# Point mutations in a nanobody against a bacterial CheW-like domain-containing protein

Target, a bacterial CheW-like domain-containing protein: MEIIKKQEKSLGELLLKAGFINNEQLRAALAEQAGEKEPLGKILVRHGYVREEDIINVLKGLLVVVFQAGGEFFGLEVVFAGEILHNKKITPLPAMPPNLLGVVSLREKVVPVFSLNMIVFGEKDKFTDETKVIVIEKKGKTAGVLADKVLSVKNFSSKDLFETSKNSSYEAKPYVAGVIKDAHGIITLLNPDVLLEGGR

Starting nanobody, numbered sequentially along the chain: QVQLVESGGGLVQVGGSLRLSCVVSGSSFLLYRTGWYRQAPGKRREMVADIVFDSNIYYAGSVKGRFTISRDNAKKTSYLQMNNVKPEDTGVYYCRLNKGDDYWGQGTQVTVSS

Predicted complex (target, then binder):
């Protein structure tokens, strides 16, 4: 079983994407690093931009937004979670594919919203007061996914993460990035690329 | 527009209890870290308690076992339960919300008297 390769990303990029630092802070720390040859993490901590604990959480774990659809648990890495929308009207479009619910307006952008229930279970959504839209952002692309309920943001250790082999049931499920074994059940980690237009 | 409003400060006797609240508006609160900091006169603002999302909780050594931080994501509210307070707990308590940038409330005064 292969673990999701988190350590291929630079520390600065990981901290930026998880929202622990901003671009201005990262740029300043990188400029200082060039002159002093001190590790980036130490520079960031010394300036108070992050705590050592924040760096440990980013490097040793996986921060995941945990939510539900169809009575099952799903996760999205927090680095891809831009916003969680409550009571947002989804505007249907003509001639949509079955898994596209419509669009929402978000800060002058038109964001497509997909049904996880339709993608995973082939079932229509049931809208309630707990229904949320999770906004996914990756490499300048933005999309939403409808969740029945958003539960929490949790930090999972790398030992709780599993990527199934190509010969498992997950090889036929392009929406799956991996599986998290939690004390109370299984969390299916979403592949954001599928929702951002099929991953390719 | 992110806004933070602390409440629940006041005068409390040594050994007593107090609960601070911080109500947040203008953000997807669930996606933010939140914490409580305090500042006594003439001293630097120091961390009291910090909750990184829903699972990683950190306390200053001086308050561990006496204070409890929690959050209610539905109410967009962070709480600091202060038990068995000591005179050194006196100060202005600030709520912090963080996701890249820091947001701070205006603070609420806590005064511990004998």
């Amino acid at each position: 079983m292969e673990i999701i390769k988190k350590q291929e990303k630079s520390l600065g990029e990981l901290l930026l994407k998880a929202g622990f630092i901003n671009n201005e802070q990262l740029r300043a720390a990188l400029a200082e690093q060039a002159g002093e040859k001190e590790p980036l993490g130490k520079i960031l901590v010394r300036h108070g931009y992050v705590r050592e604990e924040d760096i440990i959480n980013v490097l040793k774990g996986l921060l995941v937004v945990v939510f539900q659809a169809g009575g099952e648990f799903f996760g999205l890495e927090v680095v891809f979670a831009g916003e969680i929308l409550h009571n947002k009207k989804i505007t249907p479009l003509p001639a949509m594919p079955p898994n596209l619910l419509g669009v929402v307006s978000l800060r002058e952008k038109v964001v497509p919203v997909f049904s996880l229930n339709m993608i995973v279970f082939g079932e229509k959504d049931k809208f309630t007061d707990e229904t949320k839209v999770i906004v996914i952002e990756k490499k300048g692309k933005t999309a939403g996914v409808l969740a029945d309920k958003v539960l929490s943001v949790k930090n999972f250790s790398s030992k709780d993460l599993f990527e199934t082999s190509k010969n498992s049931s997950y090889e036929a499920k392009p929406y799956v990035a991996g599986v998290i074994k939690d004390a109370h059940g299984i969390i299916t980690l979403l592949n954001p690329d599928v929702l951002l237009e099929g991953g390719r | 527009q992110v806004q933070l409003v602390e409440s629940g400060g006041g005068l409390v006797q040594v050994g007593g209890s107090l609960r601070l609240s911080c109500v947040v508006s203008g953000s997807s609160f669930l996606l933010y870290r939140t914490g409580w900091y305090r500042q006594a006169p003439g001293k630097r603002r120091e961390m009291v308690a910090d909750i990184v999302f829903d699972s990683n909780i950190y306390y200053a050594g001086s308050v561990k076992g006496r204070f409890t931080i929690s959050r209610d994501n539905a109410k967009k509210t962070s709480y600091l339960q202060m038990n068995n307070v000591k005179p050194e707990d006196t100060g202005v308590y600030y709520c912090r919300l963080n996701k890249g940038d820091d947001y701070w409330g205006q603070g609420t005064q806590v005064t511990v008297s004998s």

All structures and binding changes here are computed predictions, and none has been checked by measurement.

## Step 1: S28F

Binder S28, in CDR1, rests against target E83 and hydrogen-bonds to the I84 backbone. The S28F substitution reduces predicted affinity, so the starting design remains the baseline. The variant has no reliable pose, but phenylalanine lacks serine's hydroxyl and may be too large here.

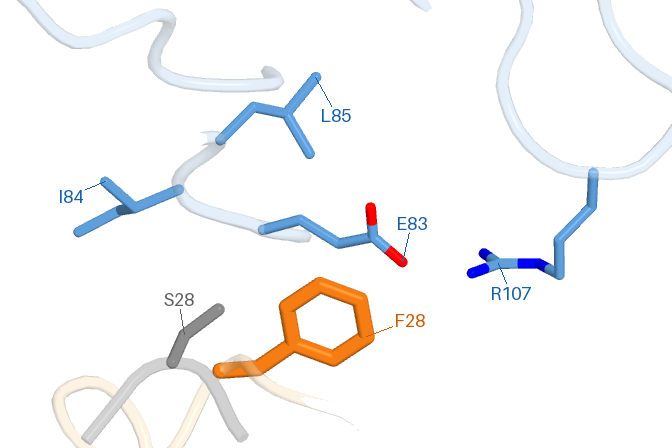
S28F near target E83 and I84, with the old side chain gray, the new one orange and target residues blue. Here and below, any dashes link polar atoms that lie close in one sampled model; the discussion ignores those that don't recur across predictions.

## Step 2: F53L

In CDR2, F53 lies against target L63 and V153. The F53L variant is one to drop, as it is predicted to bind worse. Its placement is uncertain, so contacts cannot explain the loss.

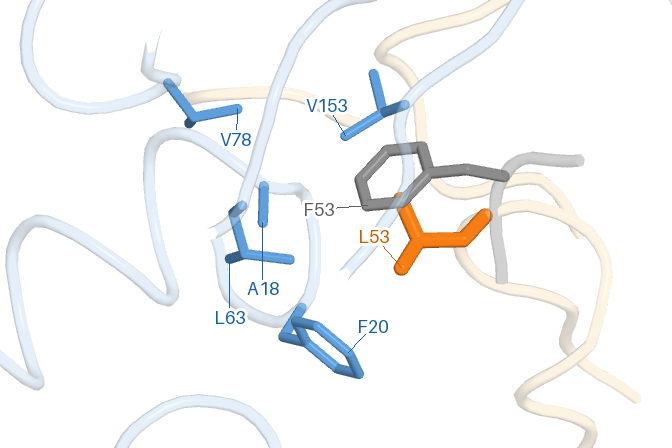
F53L near target L63 and V153.

## Step 3: L31I

L31 of CDR1 nestles against target A81, E83 and I84. Checked in silico, L31I looks like a major downgrade. No dependable pose emerges. Since the two residues are similarly hydrophobic, shape probably matters: isoleucine branches closer to the backbone.

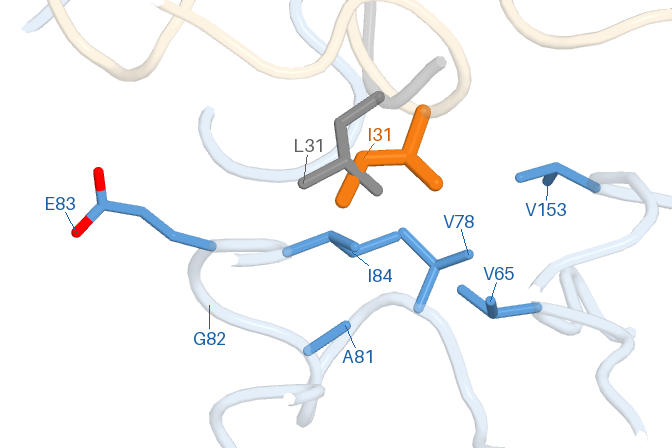
L31I beside target A81, E83 and I84.

## Step 4: R96Y

R96 in CDR3 has no consistent contact with the target. Per the model, binding after R96Y moves sharply downward from the baseline. The complex cannot be placed confidently, and any effect may be indirect, perhaps through the shape of CDR3.

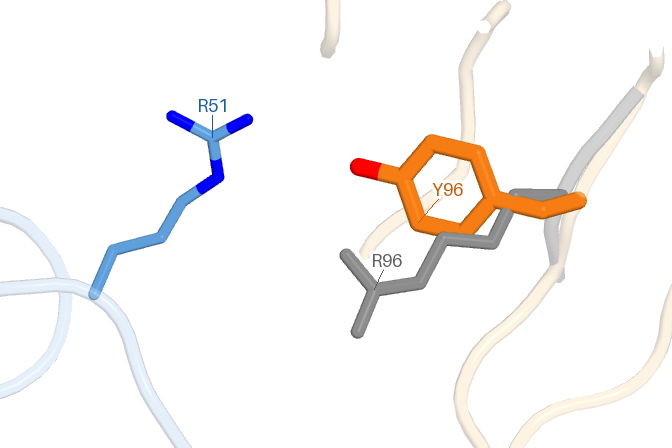
R96Y overlaid on the baseline pose, with target R51.

## Step 5: D54R

Binder D54, in CDR2, makes a backbone-to-backbone hydrogen bond with target V153. The D54R substitution greatly reduces predicted affinity. There is no trustworthy pose to inspect. The original bond needs no particular side chain, so aspartate may instead support the turn that presents it.

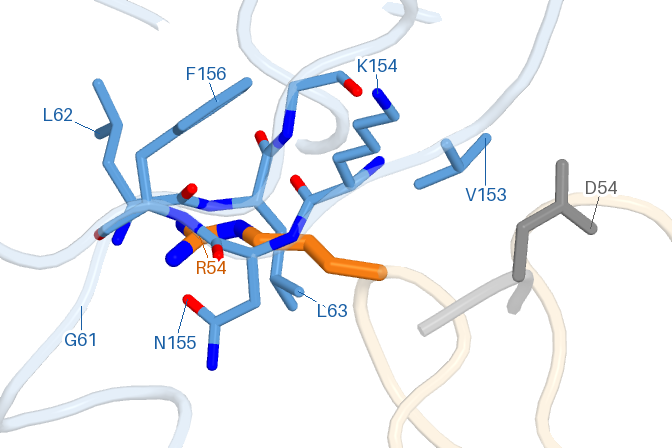
D54R overlaid on the baseline pose, near target V153, K154 and N155.

## Step 6: D54F

The same binder aspartate, backbone-paired with target V153, now becomes phenylalanine. The D54F variant is a drop, with far worse computed binding. Its pose is also unresolved. That both a cation and a neutral ring fail suggests a need for aspartate's small size, charge or turn preference.

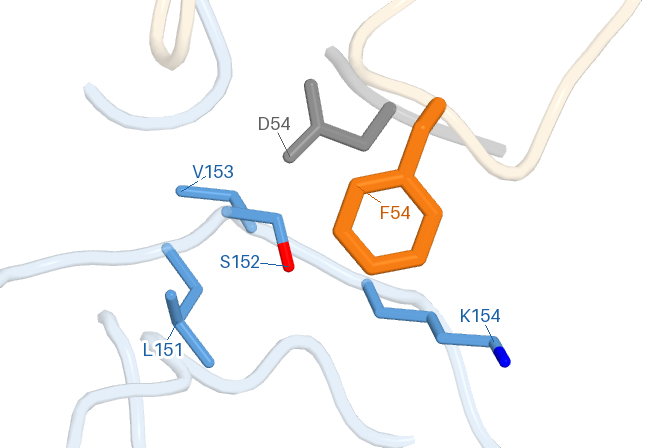
D54F near target S152, V153 and K154.

## Step 7: G100I

G100 in CDR3 hydrogen-bonds to target G19, main chain to main chain. Checked in silico, G100I looks like a downgrade. No clear binding geometry results. Glycine may allow a loop conformation that branched isoleucine resists.

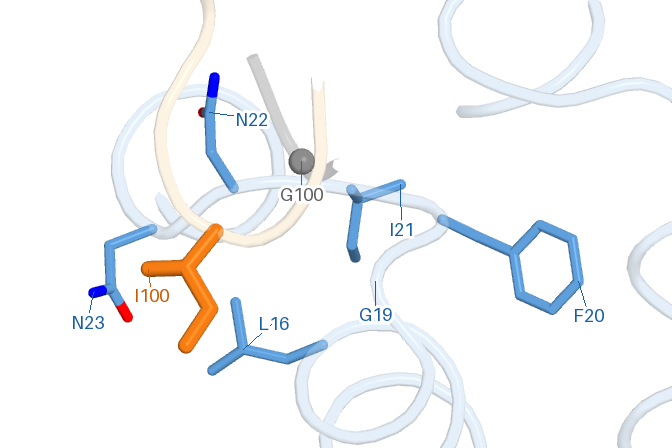
G100I near target G19, N22 and N23.

## Step 8: K99R

K99 in CDR3 leans on target G19. Per the model, binding after K99R moves upward, and this becomes the baseline.

R99 lies along target K17, despite their like charges, and hydrogen-bonds to the backbones of K17, V78, A81 and G82. Its guanidinium group can probably bridge carbonyls that lysine cannot reach together. Elsewhere, binder R33 gains contact with target G19, F53 with target A18, and the G100 backbone bonds to target N23. The gain comes despite lost salt bridges from binder R33 to target D54 and binder D50 to target R51.

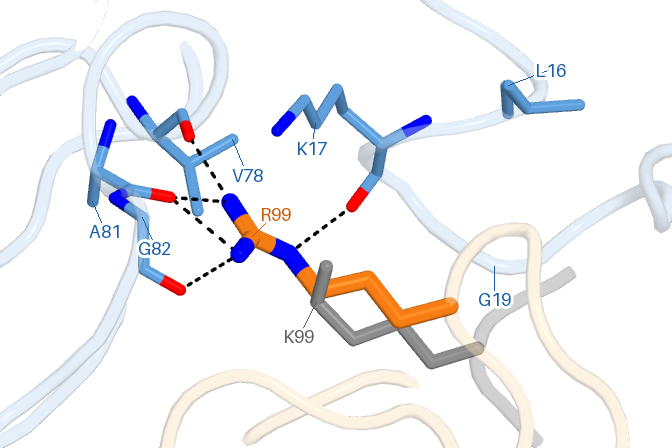
K99R among target K17, V78, A81 and G82.

## Step 9: D101S

In this baseline, D101 of CDR3 only grazes target N23. The D101S substitution is about neutral for predicted affinity and is not kept. Serine brushes N23 just as lightly, suggesting that the negative charge contributes little.

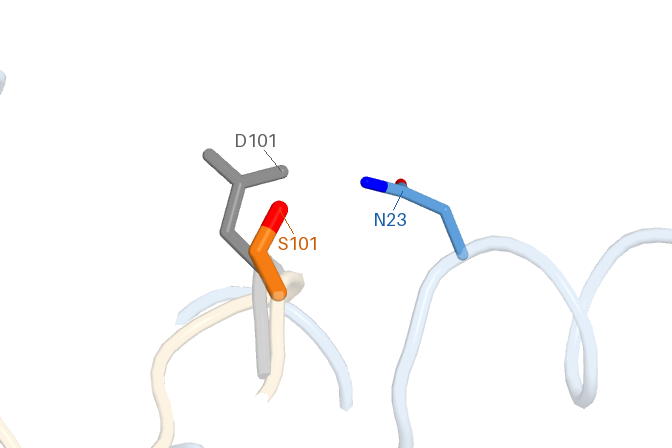
D101S beside target N23.

## Step 10: S28M

Binder S28 touches target E83 and I84 and still bonds to the I84 backbone. The S28M variant is a drop, expected to bind worse. Methionine retains only the E83 contact. Together with S28F, this points to a site suited to a small hydrogen-bonding residue.

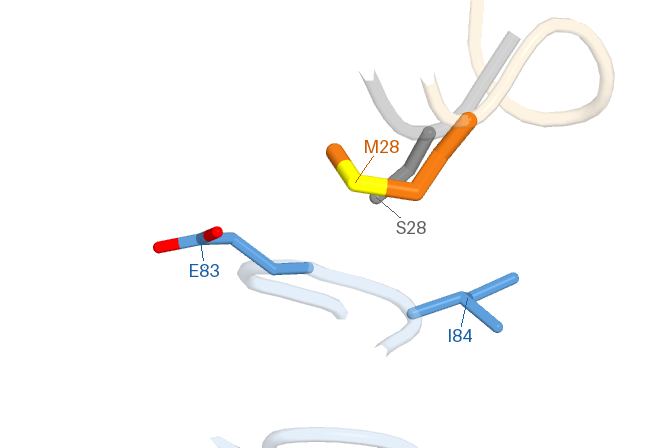
S28M beside target E83 and I84.

## Step 11: F53T

Binder F53 now sits against target A18, L63 and V153. Checked in silico, F53T looks like an upgrade, and it joins K99R in the baseline.

T53 contacts target V153 and K154. Binder V52 shifts from target F20 to L63, and binder N98 gains hydrogen bonds to the target's G19 and I21 backbones. Binder Y58 loses its packing against target R51 and its bond to target D54. The benefit may come from this resettling. Leucine failed here, though on an earlier baseline, so simply shrinking the residue may not suffice.

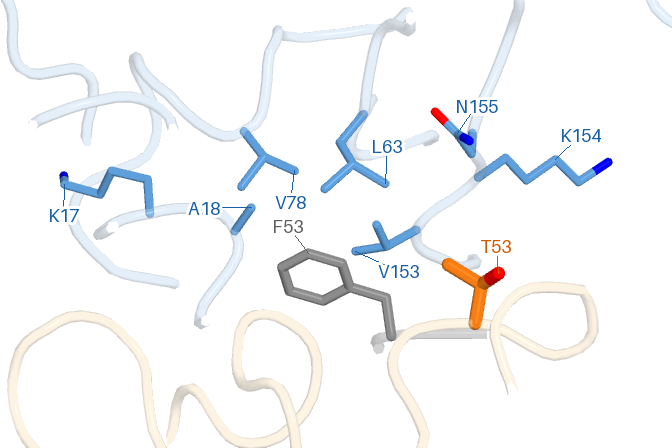
F53T near target A18, L63, V153 and K154.

## Step 12: Y58R

Y58 in CDR2 is left with only a glancing contact to target R51. Per the model, binding after Y58R moves strongly upward, and the mutation is carried forward.

R58 forms a salt bridge with target D54 and lies against F20, while binder R33 gains a hydrogen bond to the target's A18 backbone. Arginine offers a charged tip for the acid and a long stem for packing, which apparently outweigh repulsion from nearby target R51.

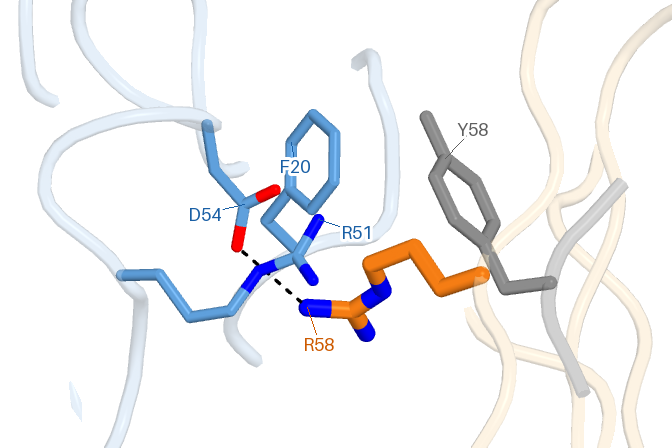
Y58R with target F20, R51 and D54.

## Step 13: G100Y

The backbone of binder G100 now hydrogen-bonds to target N23. The G100Y substitution greatly reduces predicted affinity. Tyrosine keeps that bonding and adds contact with target L16 and K17, but binder N98 loses its bond to target I21, and S28 its contact with target E83. As with isoleucine, a bulky side chain may strain the loop.

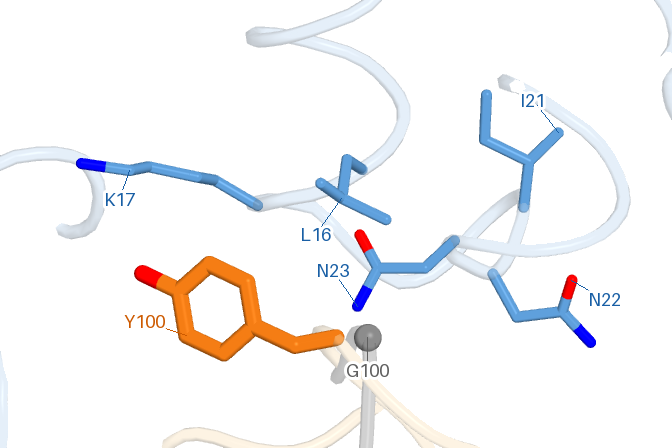
G100Y near target L16, K17 and N23.

## Step 14: R58G

Binder R58 pairs with target D54 and touches F20. The R58G variant is a clear drop, predicted to bind far worse. Glycine makes no lasting target contact, which supports crediting the earlier gain to arginine's own interactions rather than to removal of tyrosine.

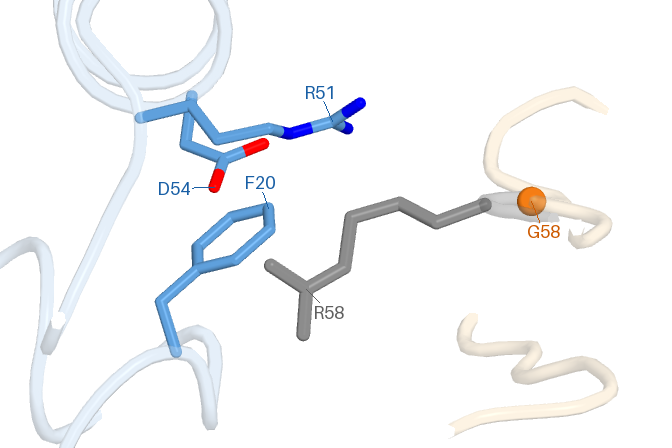
R58G with target F20, R51 and D54.

## Step 15: D101H

In the current baseline, binder D101 hydrogen-bonds to target N23. Checked in silico, D101H looks like a downgrade. Histidine hardly reaches N23, although binder R99 picks up a bond to the target's K17 backbone. Since serine was tolerated earlier, histidine's bulk may matter more than the lost bond.

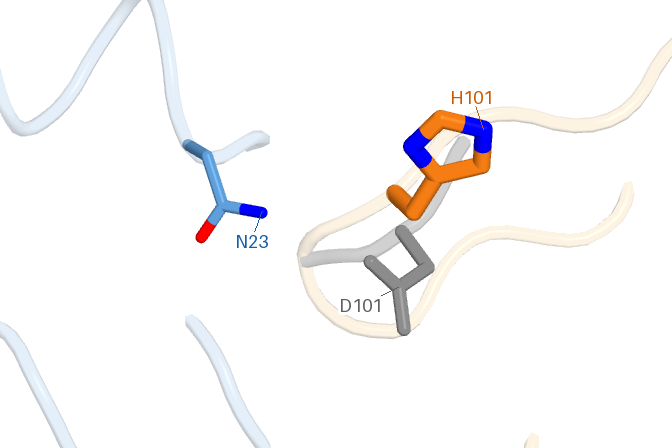
D101H beside target N23.

## Step 16: R33W

R33 in CDR1 bonds to the target's A18 backbone and lies across G19 and F20. Per the model, binding after R33W moves steeply downward. Tryptophan keeps only G19. Binder L30 gains contact with target I84, but N98 and G100 lose their bonds to the target backbone. The rigid ring probably dislodges CDR3.

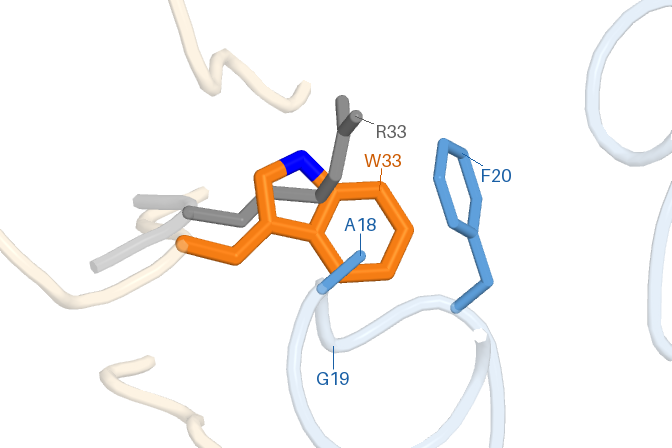
R33W against target A18, G19 and F20.

## Step 17: S55N

S55 in CDR2 just skims target N155. The S55N substitution reduces predicted affinity. Asparagine touches target K154 and bonds to the N155 backbone, and binder L30 gains packing. However, binder V52 moves from target L63 back to F20, R33 loses its bond to target A18, and R58 leaves target F20. The local gain seems to cost a better fit elsewhere.

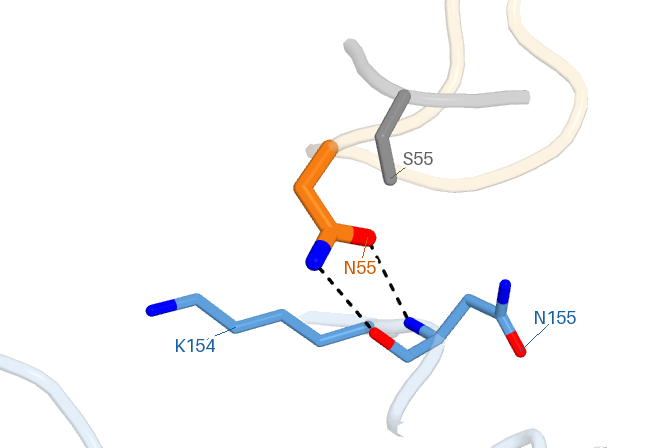
S55N beside target K154 and N155.

## Step 18: N98I

N98 in CDR3 bonds to the backbones of target G19 and I21 and touches N22. The N98I variant shows no real predicted gain or loss, so the baseline stands. Isoleucine packs against target G19, I21 and N22, perhaps offsetting the missing hydrogen bonds. Binder R99 gains a bond to the target's K17 backbone, while D101 loses its bond to target N23.

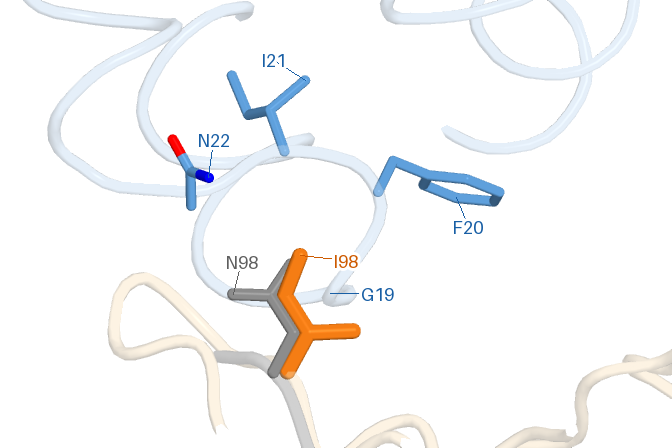
N98I near target G19, I21 and N22.

## The final design and what the target wants

The best design carries K99R, F53T and Y58R. It has a confidently modelled interface and is predicted to bind far better than the start.

Final nanobody: QVQLVESGGGLVQVGGSLRLSCVVSGSSFLLYRTGWYRQAPGKRREMVADIVTDSNIRYAGSVKGRFTISRDNAKKTSYLQMNNVKPEDTGVYYCRLNRGDDYWGQGTQVTVSS

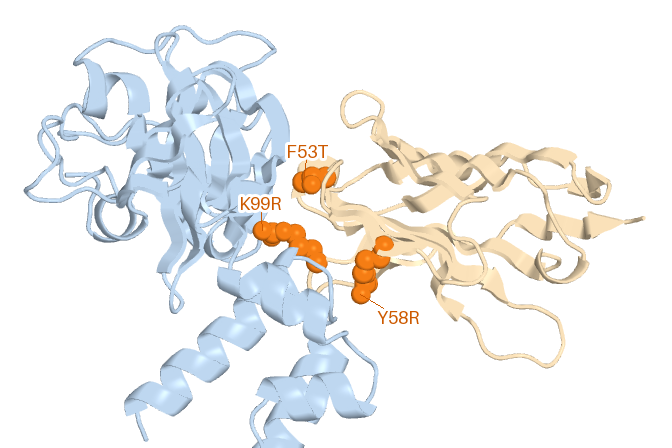
The final complex, with the target pale blue, the binder pale orange and the side chains of T53, R58 and R99 as orange spheres.

The predictions favor arginine at binder position 58, pairing with target D54 beside F20, and at 33 and 99, where it bonds to exposed target backbone. They favor threonine at 53 against target V153 and K154, leucine at 31 against A81, E83 and I84, a small hydroxyl-bearing residue at 28, and glycine at 100. Position 98 accepts asparagine or isoleucine, and 101 tolerates serine on the baseline tested.

They disfavor bulky replacements at binder positions 28, 100 and 101, tryptophan at 33, and even the conservative L31I, F53L and S55N. Binder D54 and R96 are best left alone despite showing little direct contact. New local contacts do not ensure better predicted binding when the rest of the interface loosens to accommodate them.